A phenylalanine on a loop is the most distinctive residue of this site on CcmA, a cell shape determination protein from Bacillaceae. Nearby lies a nonpolar patch bordered by glutamates.

Target sequence: MKLSFGKQTGEVIIEVDTKVMGEIDGNVFVLPGAKLELEAPVKGDVTLMKFSKASIRGQIGGNLYDEGAEIELLSTVSGNIINKE

Starting minibinder, 68 residues: QEEALFAMLELLMSSGGTQKDLNLFQELVERLIPSEEEQARFEKKVRKHMRKVGRREIRQRRQRRQQQ

Here is the predicted structure of the unmutated complex.
């Protein structure tokens, strides 16, 4: 499990199981086979690609795109939750 | 047997495979690959492939945005 702390800006791509403890001022993509443990806010959108996993404890400021992930949603999404197939 | 399992993974990723299908795939891996050590090596290969497919998809999405 990768630990990520400290603020990040721009597009963040989660390629391996990652625990995010720092704020993300931007958008997040979670790749197939990776799990995101989100414990800090994301200002933009979160896209959960097919066969990804997420545990969402931080607020999502944009939309949450679910492209076929396993999701535990424990915080709020300010935008829309959009499911694709 | 590993070759057949890997071909199934590629099919699940390229077509309408669901999370339930992926769960069944994992059960097949456990049944057909008897050693925990061999299972771990195969699962690592699977994750590496999934990451590669995901990176390619991200690249393609960026290209489509530029063409619009």
């Amino acid at each position: 499990m990768k630990l990520s702390f400290g603020k990040q800006t721009g597009e963040v791509i989660i390629e391996v199981d990652t625990k995010v403890m720092g704020e993300i001022d931007g958008n997040v993509f979670v790749l197939p086979g990776a799990k995101l443990e989100l414990e800090a806010p994301v200002k933009g959108d979160v896209t959960l690609m097919k066969f990804s996993k997420a545990s969402i404890r931080g607020q999502i400021g944009g939309n949450l795109y679910d492209e076929g992930a396993e999701i535990e949603l424990l915080s709020t999404v300010s935008g829309n939750i959009i499911n694709k197939e | 047997q590993e070759e057949a399992l890997f071909a199934m993974l590629e099919l699940l990723m390229s077509s309408g495979g669901t999370q339930k299908d992926l769960n069944l795939f994992q059960e097949l891996v456990e049944r057909l690959i008897p050693s925990e050590e061999e299972q771990a090596r195969f699962e690592k290969k699977v994750r590496k492939h999934m990451r590669k497919v995901g990176r390619r998809e991200i690249r393609q999405r960026r290209q489509r945005r530029q063409q619009q």

All structures and binding effects described here are computed, not measured.

Side chains from the binder's three helices meet at that phenylalanine, target Phe51, and helix 3 continues across target Phe29, Leu31 and Met49. Each variant is made from, and compared with, the parent sequence, meaning the best binder so far. Replacements are carried forward only where stated.

The first replacement, Arg51Asn, changes a helix 3 arginine that rests against target Glu15. Computed binding is about the same, and the arginine stays. The asparagine hydrogen-bonds to the backbone of target Glu15 and Pro32 and touches Leu31, but nonpolar contacts lost elsewhere may cancel the gain.

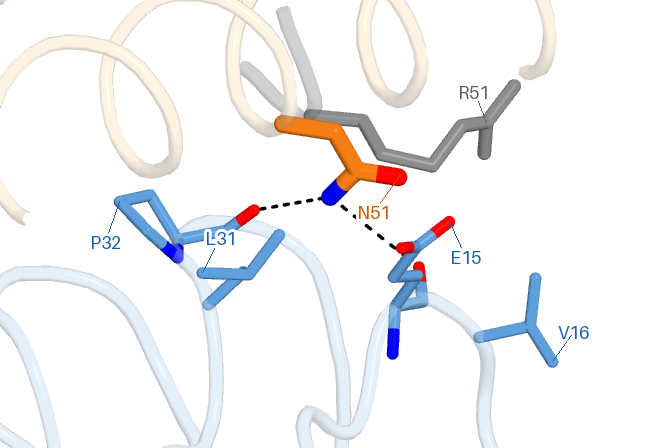
Arg51Asn near target Glu15 and Pro32, with the old side chain gray, the new one orange and target residues blue. Throughout, dashed lines are the polar contacts of just the one model drawn; the text goes by what most predictions agree on, which may be fewer bonds.

Arg61Met replaces a helix 3 arginine that forms a salt bridge with target Glu67. This variant is predicted to bind more weakly. Methionine lies against target Phe29, which apparently does not repay the lost charge pair.

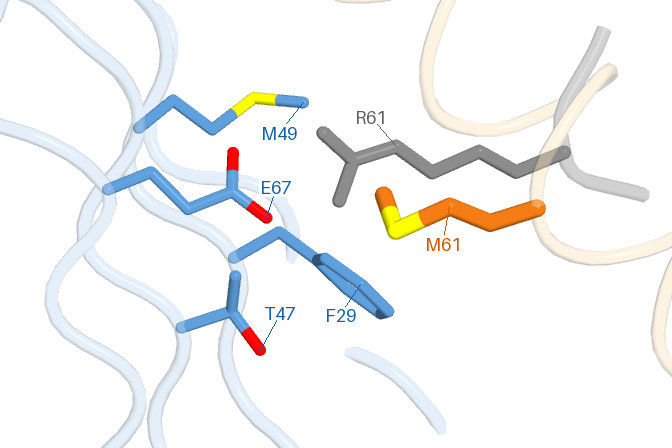
Arg61Met with target Phe29 and Glu67.

Ile58Val/Arg62Pro alters two helix 3 residues: an isoleucine covering target Phe29, Leu31 and Met49, and an arginine paired with target Glu11. Computed binding goes down sharply. No reliable bound arrangement emerges, so new contacts cannot be read. Proline may disrupt the helix, and valine offers less nonpolar surface.

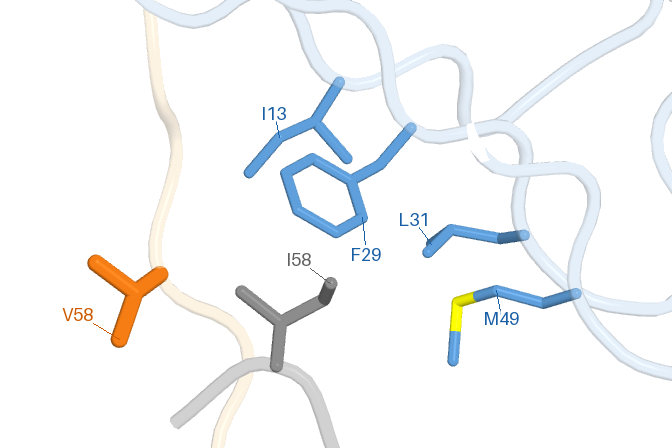
Ile58Val, overlaid on the parent's pose, with target Phe29, Leu31 and Met49.

Met50Trp enlarges a helix 3 residue that touches target Pro32, Gly33 and Phe51. The result is a poorer predicted binder. Tryptophan keeps the first two contacts but loses Phe51, suggesting that a rigid ring fits between these loops less well than a flexible chain.

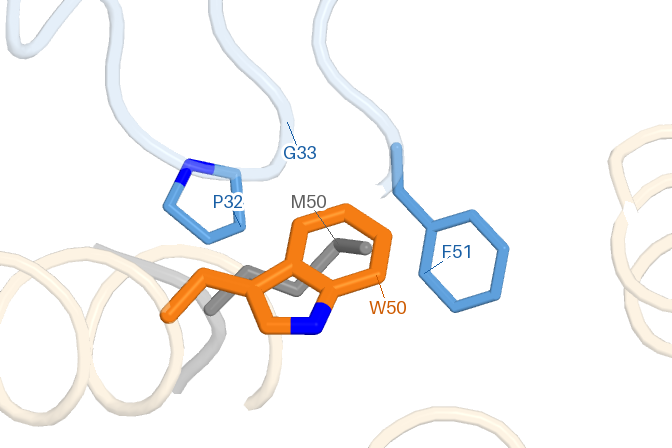
Met50Trp with target Pro32, Gly33 and Phe51.

In Leu12Phe/Arg65Lys, the original helix 1 leucine touches target Phe51 and makes a backbone hydrogen bond to target Lys50, while the helix 3 arginine only grazes target Glu11. The pair is computed to be unfavorable. The new phenylalanine scarcely meets target Phe51, and the lysine has no lasting contact. Poorer packing is a plausible cause, though neither replacement is tested alone.

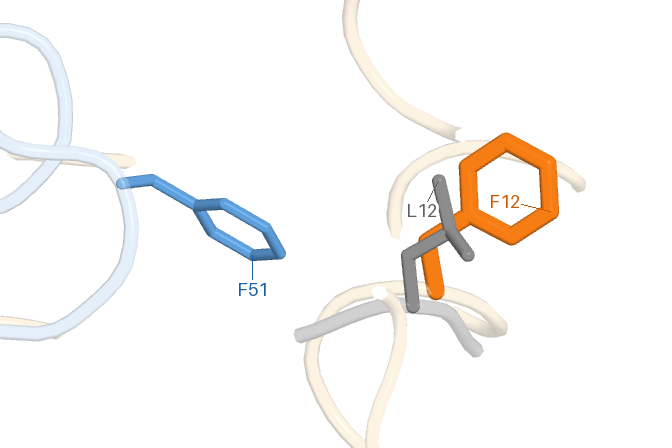
Leu12Phe beside target Phe51.

Gly17Ala/Ser35Asp changes two binder loop residues. The glycine backbone hydrogen-bonds to target Lys50, and the serine has no regular partner on the target. Predicted binding is essentially unchanged, so neither replacement is kept. Alanine only brushes target Lys50 and Phe51, and aspartate stays unengaged. A new salt bridge from binder Arg65 to target Glu11 may offset the lost hydrogen bond.

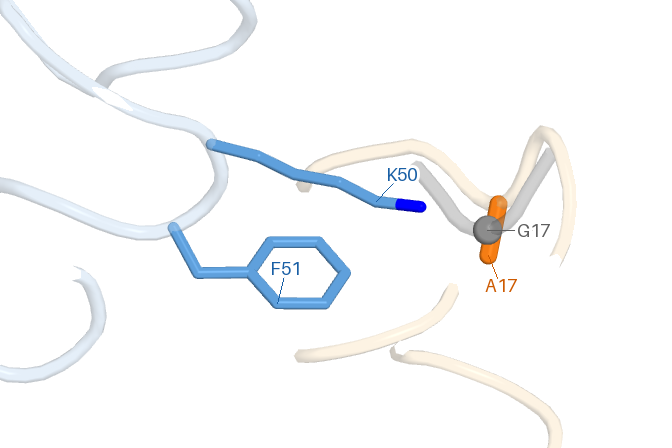
Gly17Ala with target Lys50 and Phe51.

Leu12Ile/Glu43Gln revisits the leucine at target Lys50 and Phe51, along with a helix 3 glutamate that has no lasting target contact. This variant is predicted to bind more tightly and becomes the parent sequence. Isoleucine still meets target Phe51 but lacks the hydrogen bond, glutamine gains no contact, and binder Met13 leaves target Pro32. These contacts do not explain the gain, and neither replacement can be credited alone.

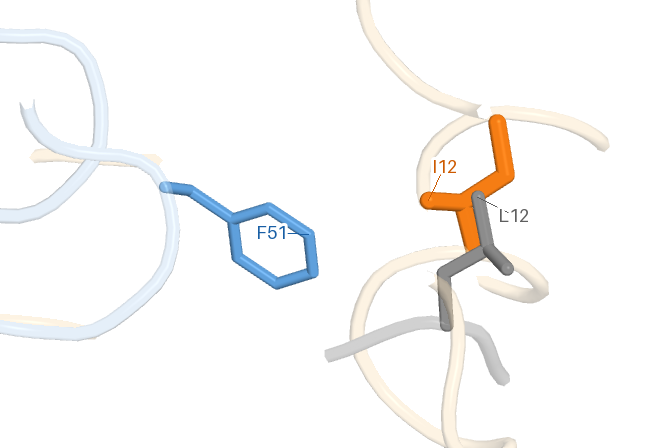
Leu12Ile beside target Phe51.

Met50Ser shortens the side chain spanning target Pro32, Gly33 and Phe51. Computed binding goes down steeply. Serine reaches only Pro32, probably leaving bare much of the nonpolar surface that methionine covers.

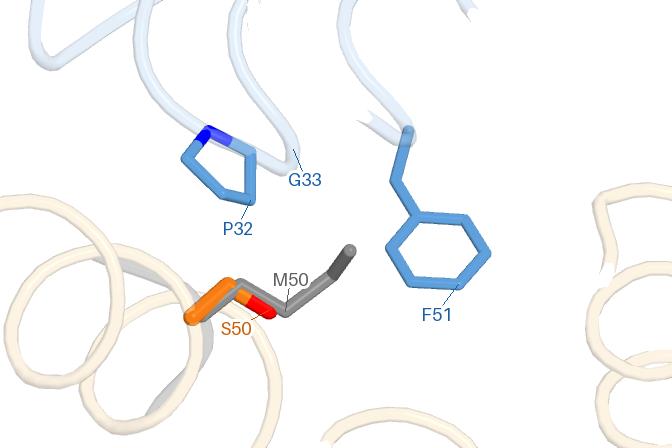
Met50Ser with target Pro32, Gly33 and Phe51.

Arg55Lys/Ile58Lys replaces the helix 3 arginine paired with target Glu15 and the isoleucine on target Phe29, Leu31 and Met49. It is a much poorer predicted binder. Binder Lys55 preserves the salt bridge, but the binder shifts, with Lys58 pairing with target Glu11 and touching target Ile13 and Phe29. The likelier cost is placing a charge on the nonpolar patch, where a new salt bridge need not make up for lost packing.

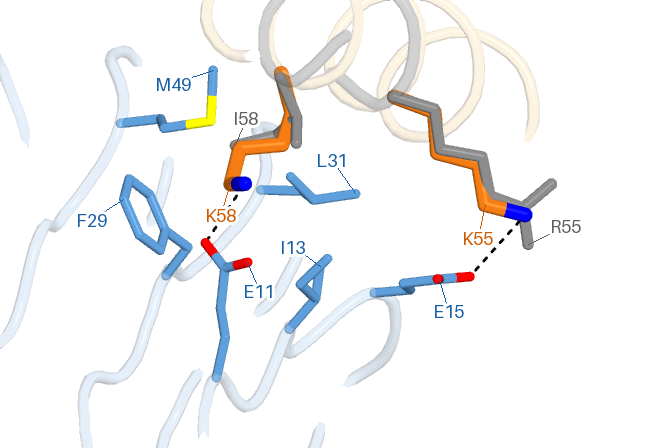
Arg55Lys/Ile58Lys with target Glu11, Glu15, Phe29, Leu31 and Met49.

Ile12Phe/Arg51Phe puts aromatic rings in place of the isoleucine on target Phe51 and the arginine on target Glu15. Together they are computed to be strongly unfavorable. Binder Phe12 retains its position's contact, and the ring at binder position 51 spreads over target Glu15, Val16 and Leu31 through Ala34. The contacts give no clear reason, a reminder that touching more residues need not improve a design.

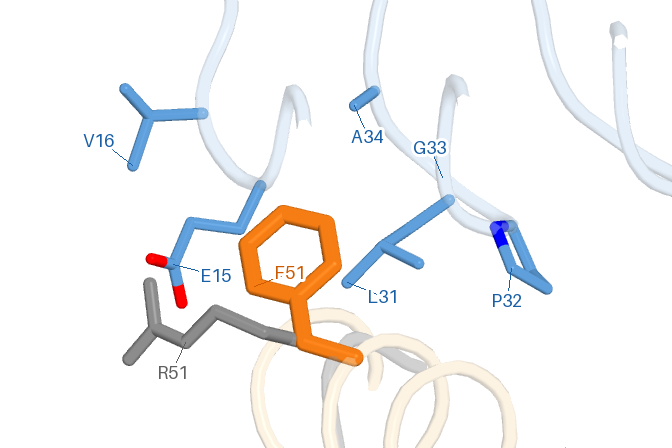
Arg51Phe with target Glu15, Val16 and Leu31 through Ala34.

Ile12Leu/Arg61Asn restores leucine at the position touching target Phe51 and replaces the arginine paired with target Glu67. The variant is predicted to bind far more weakly. Leucine regains its backbone hydrogen bond to target Lys50, while asparagine finds no stable partner. The missing salt bridge probably matters, although the reversion may contribute.

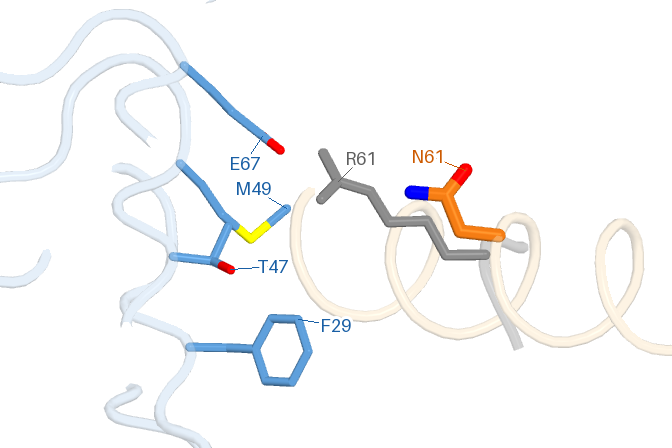
Arg61Asn with target Phe29 and Glu67.

Met13Ile changes another helix 1 residue that lies against target Phe51. Computed binding goes down. Isoleucine only skims the ring, perhaps because its branched side chain lacks methionine's reach.

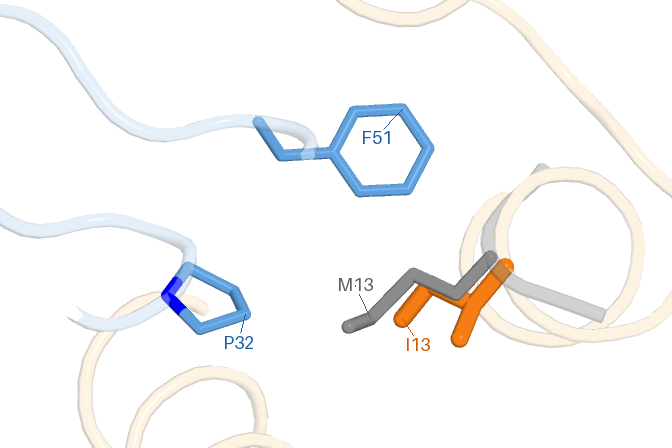
Met13Ile with target Pro32 and Phe51.

Gln19Met replaces a helix 2 glutamine resting against target Glu70. This is a better predicted binder, and it becomes the parent sequence. Methionine keeps that contact and adds target Phe51, Ser52 and Lys53. Its flexible, nonpolar chain likely extends the cluster around the phenylalanine, and can also lie along the hydrocarbon parts of charged side chains.

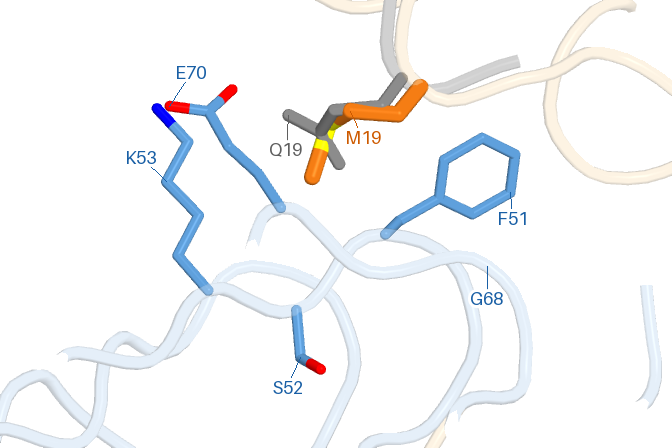
Gln19Met with target Phe51, Ser52, Lys53 and Glu70.

Arg61Glu reverses the charge of the residue paired with target Glu67. The replacement is computed to be highly unfavorable. Glutamate forms a salt bridge with target Lys84 but remains close to Glu67, so repulsion probably outweighs the new pairing. A hydrogen bond from binder Asn23 to target Glu70 also disappears.

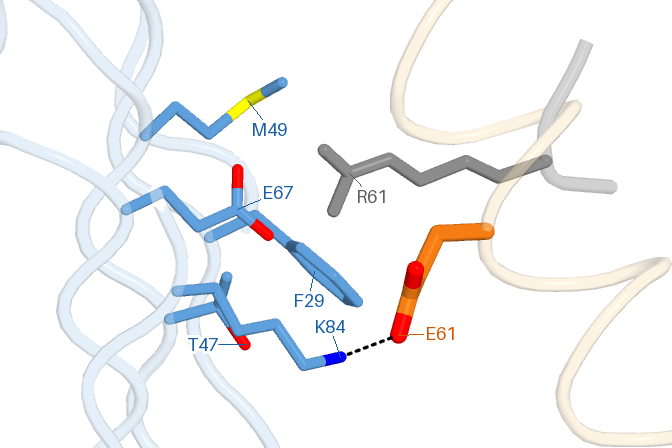
Arg61Glu with target Glu67 and Lys84.

Arg61Leu exchanges the same partner of target Glu67 for a nonpolar residue. Computed binding falls a long way. Leucine makes only glancing contact with target Phe29, Thr47, Met49 and Glu67, and binder Met19 and Asn23 lose hold of target Glu70. Every replacement tried at position 61 removes the Glu67 salt bridge, pointing to a need for a long, positive side chain.

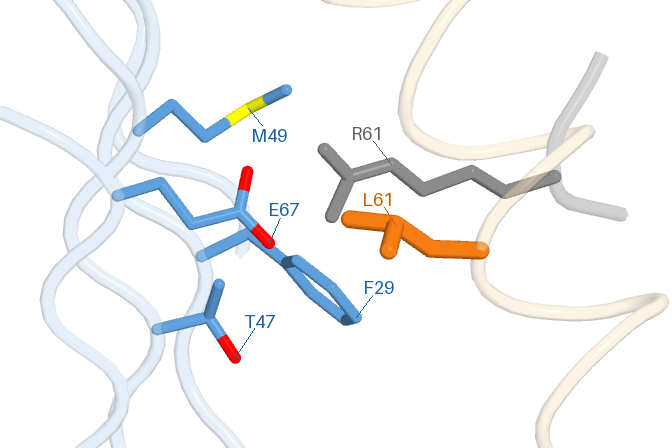
Arg61Leu with target Phe29, Thr47, Met49 and Glu67.

With Met13Tyr, an aromatic residue takes the place of a methionine touching target Phe51. The variant is predicted to bind much more weakly. Tyrosine still meets the ring, while binder Asn23 loses its bond to target Glu70. Its bulk may disturb the fit, but the contacts hardly explain so large a drop.

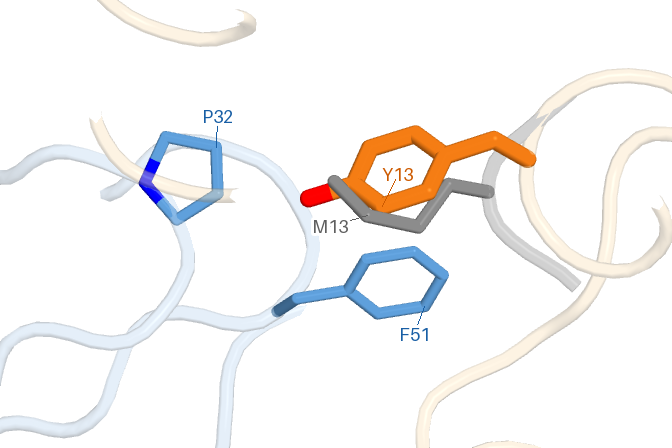
Met13Tyr with target Pro32 and Phe51.

Leu22Val/Met50Lys changes a helix 2 leucine on target Phe51 and the methionine on target Pro32, Gly33 and Phe51. A far poorer predicted binder results. Valine keeps its contact, but lysine reaches only Pro32 and Gly33, and binder Asn23 loses its hydrogen bond. A charge probably suits this nonpolar spot badly, though the smaller valine may share the cost.

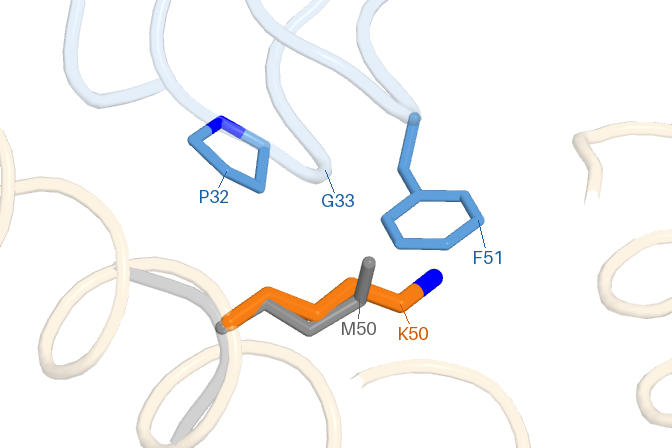
Met50Lys with target Pro32, Gly33 and Phe51.

Met50Trp returns on the current parent sequence, where methionine still touches target Pro32, Gly33 and Phe51. Here computed binding goes down greatly. Tryptophan holds all three contacts and binder Arg51 gains a salt bridge to target Glu15, while binder Asn23 loses its bond to target Glu70. As before, the large ring may fit poorly, although the contacts leave the size of the loss unexplained.

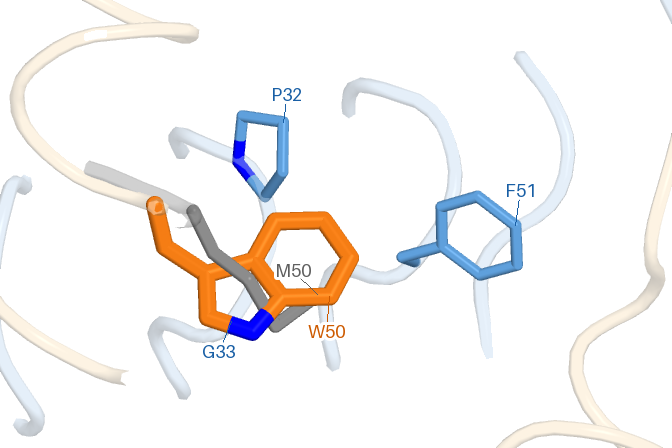
Met50Trp beside target Pro32, Gly33 and Phe51.

Ile12Trp/Arg62Tyr replaces the isoleucine on target Phe51 and the arginine paired with target Glu11. This combination is predicted to bind far more weakly. Neither new ring keeps a lasting target contact, so the variant probably pays for losing both packing and a salt bridge, in unknown proportions.

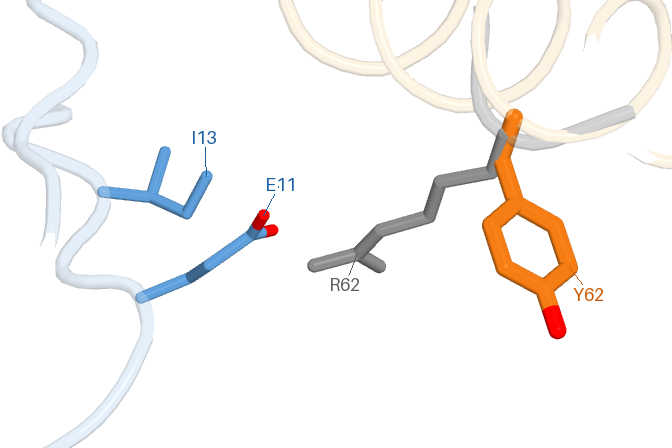
Arg62Tyr with target Glu11 and Ile13.

The best design overall carries Leu12Ile/Gln19Met/Glu43Gln and is a far better predicted binder than the starting one, with a confidently modelled interface.

Final sequence: QEEALFAMLELIMSSGGTMKDLNLFQELVERLIPSEEEQARFQKKVRKHMRKVGRREIRQRRQRRQQQ

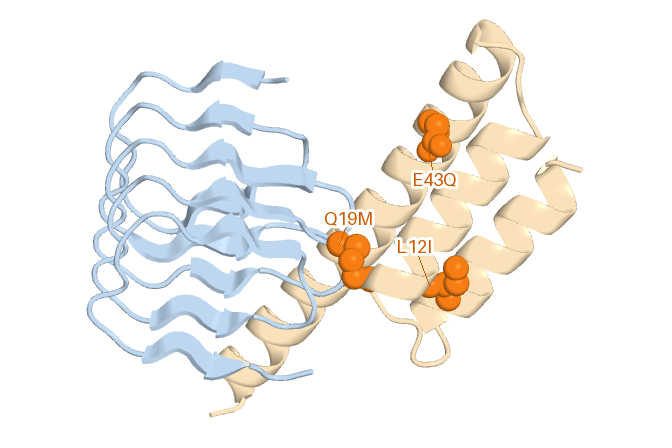
The final complex, with the target pale blue, the binder pale orange and the side chains of Leu12Ile/Gln19Met/Glu43Gln as orange spheres.

The predictions favor surrounding target Phe51 with medium-sized, nonpolar side chains: binder Ile12, Met13, Met19, Leu22 and Met50, the last also covering target Pro32 and Gly33. Met19 is the one gain traced to a single replacement. At the edge of this cluster, binder Gly17 and Asn23 hydrogen-bond to target Lys50 and Glu70, respectively.

Along helix 3, they favor a nonpolar Ile58 over target Phe29, Leu31 and Met49, flanked by binder Arg55, Arg61 and Arg62 pairing with target Glu15, Glu67 and Glu11, respectively. Of these charges, Arg61 has the firmest support.

They disfavor isoleucine or tyrosine at binder position 13, a small polar or bulky residue at 50, and loss of the positive charge at 61. On the less direct evidence of paired replacements, they also argue against aromatic rings at 12, 51 and 62, lysine at 50 or 58, and proline within helix 3.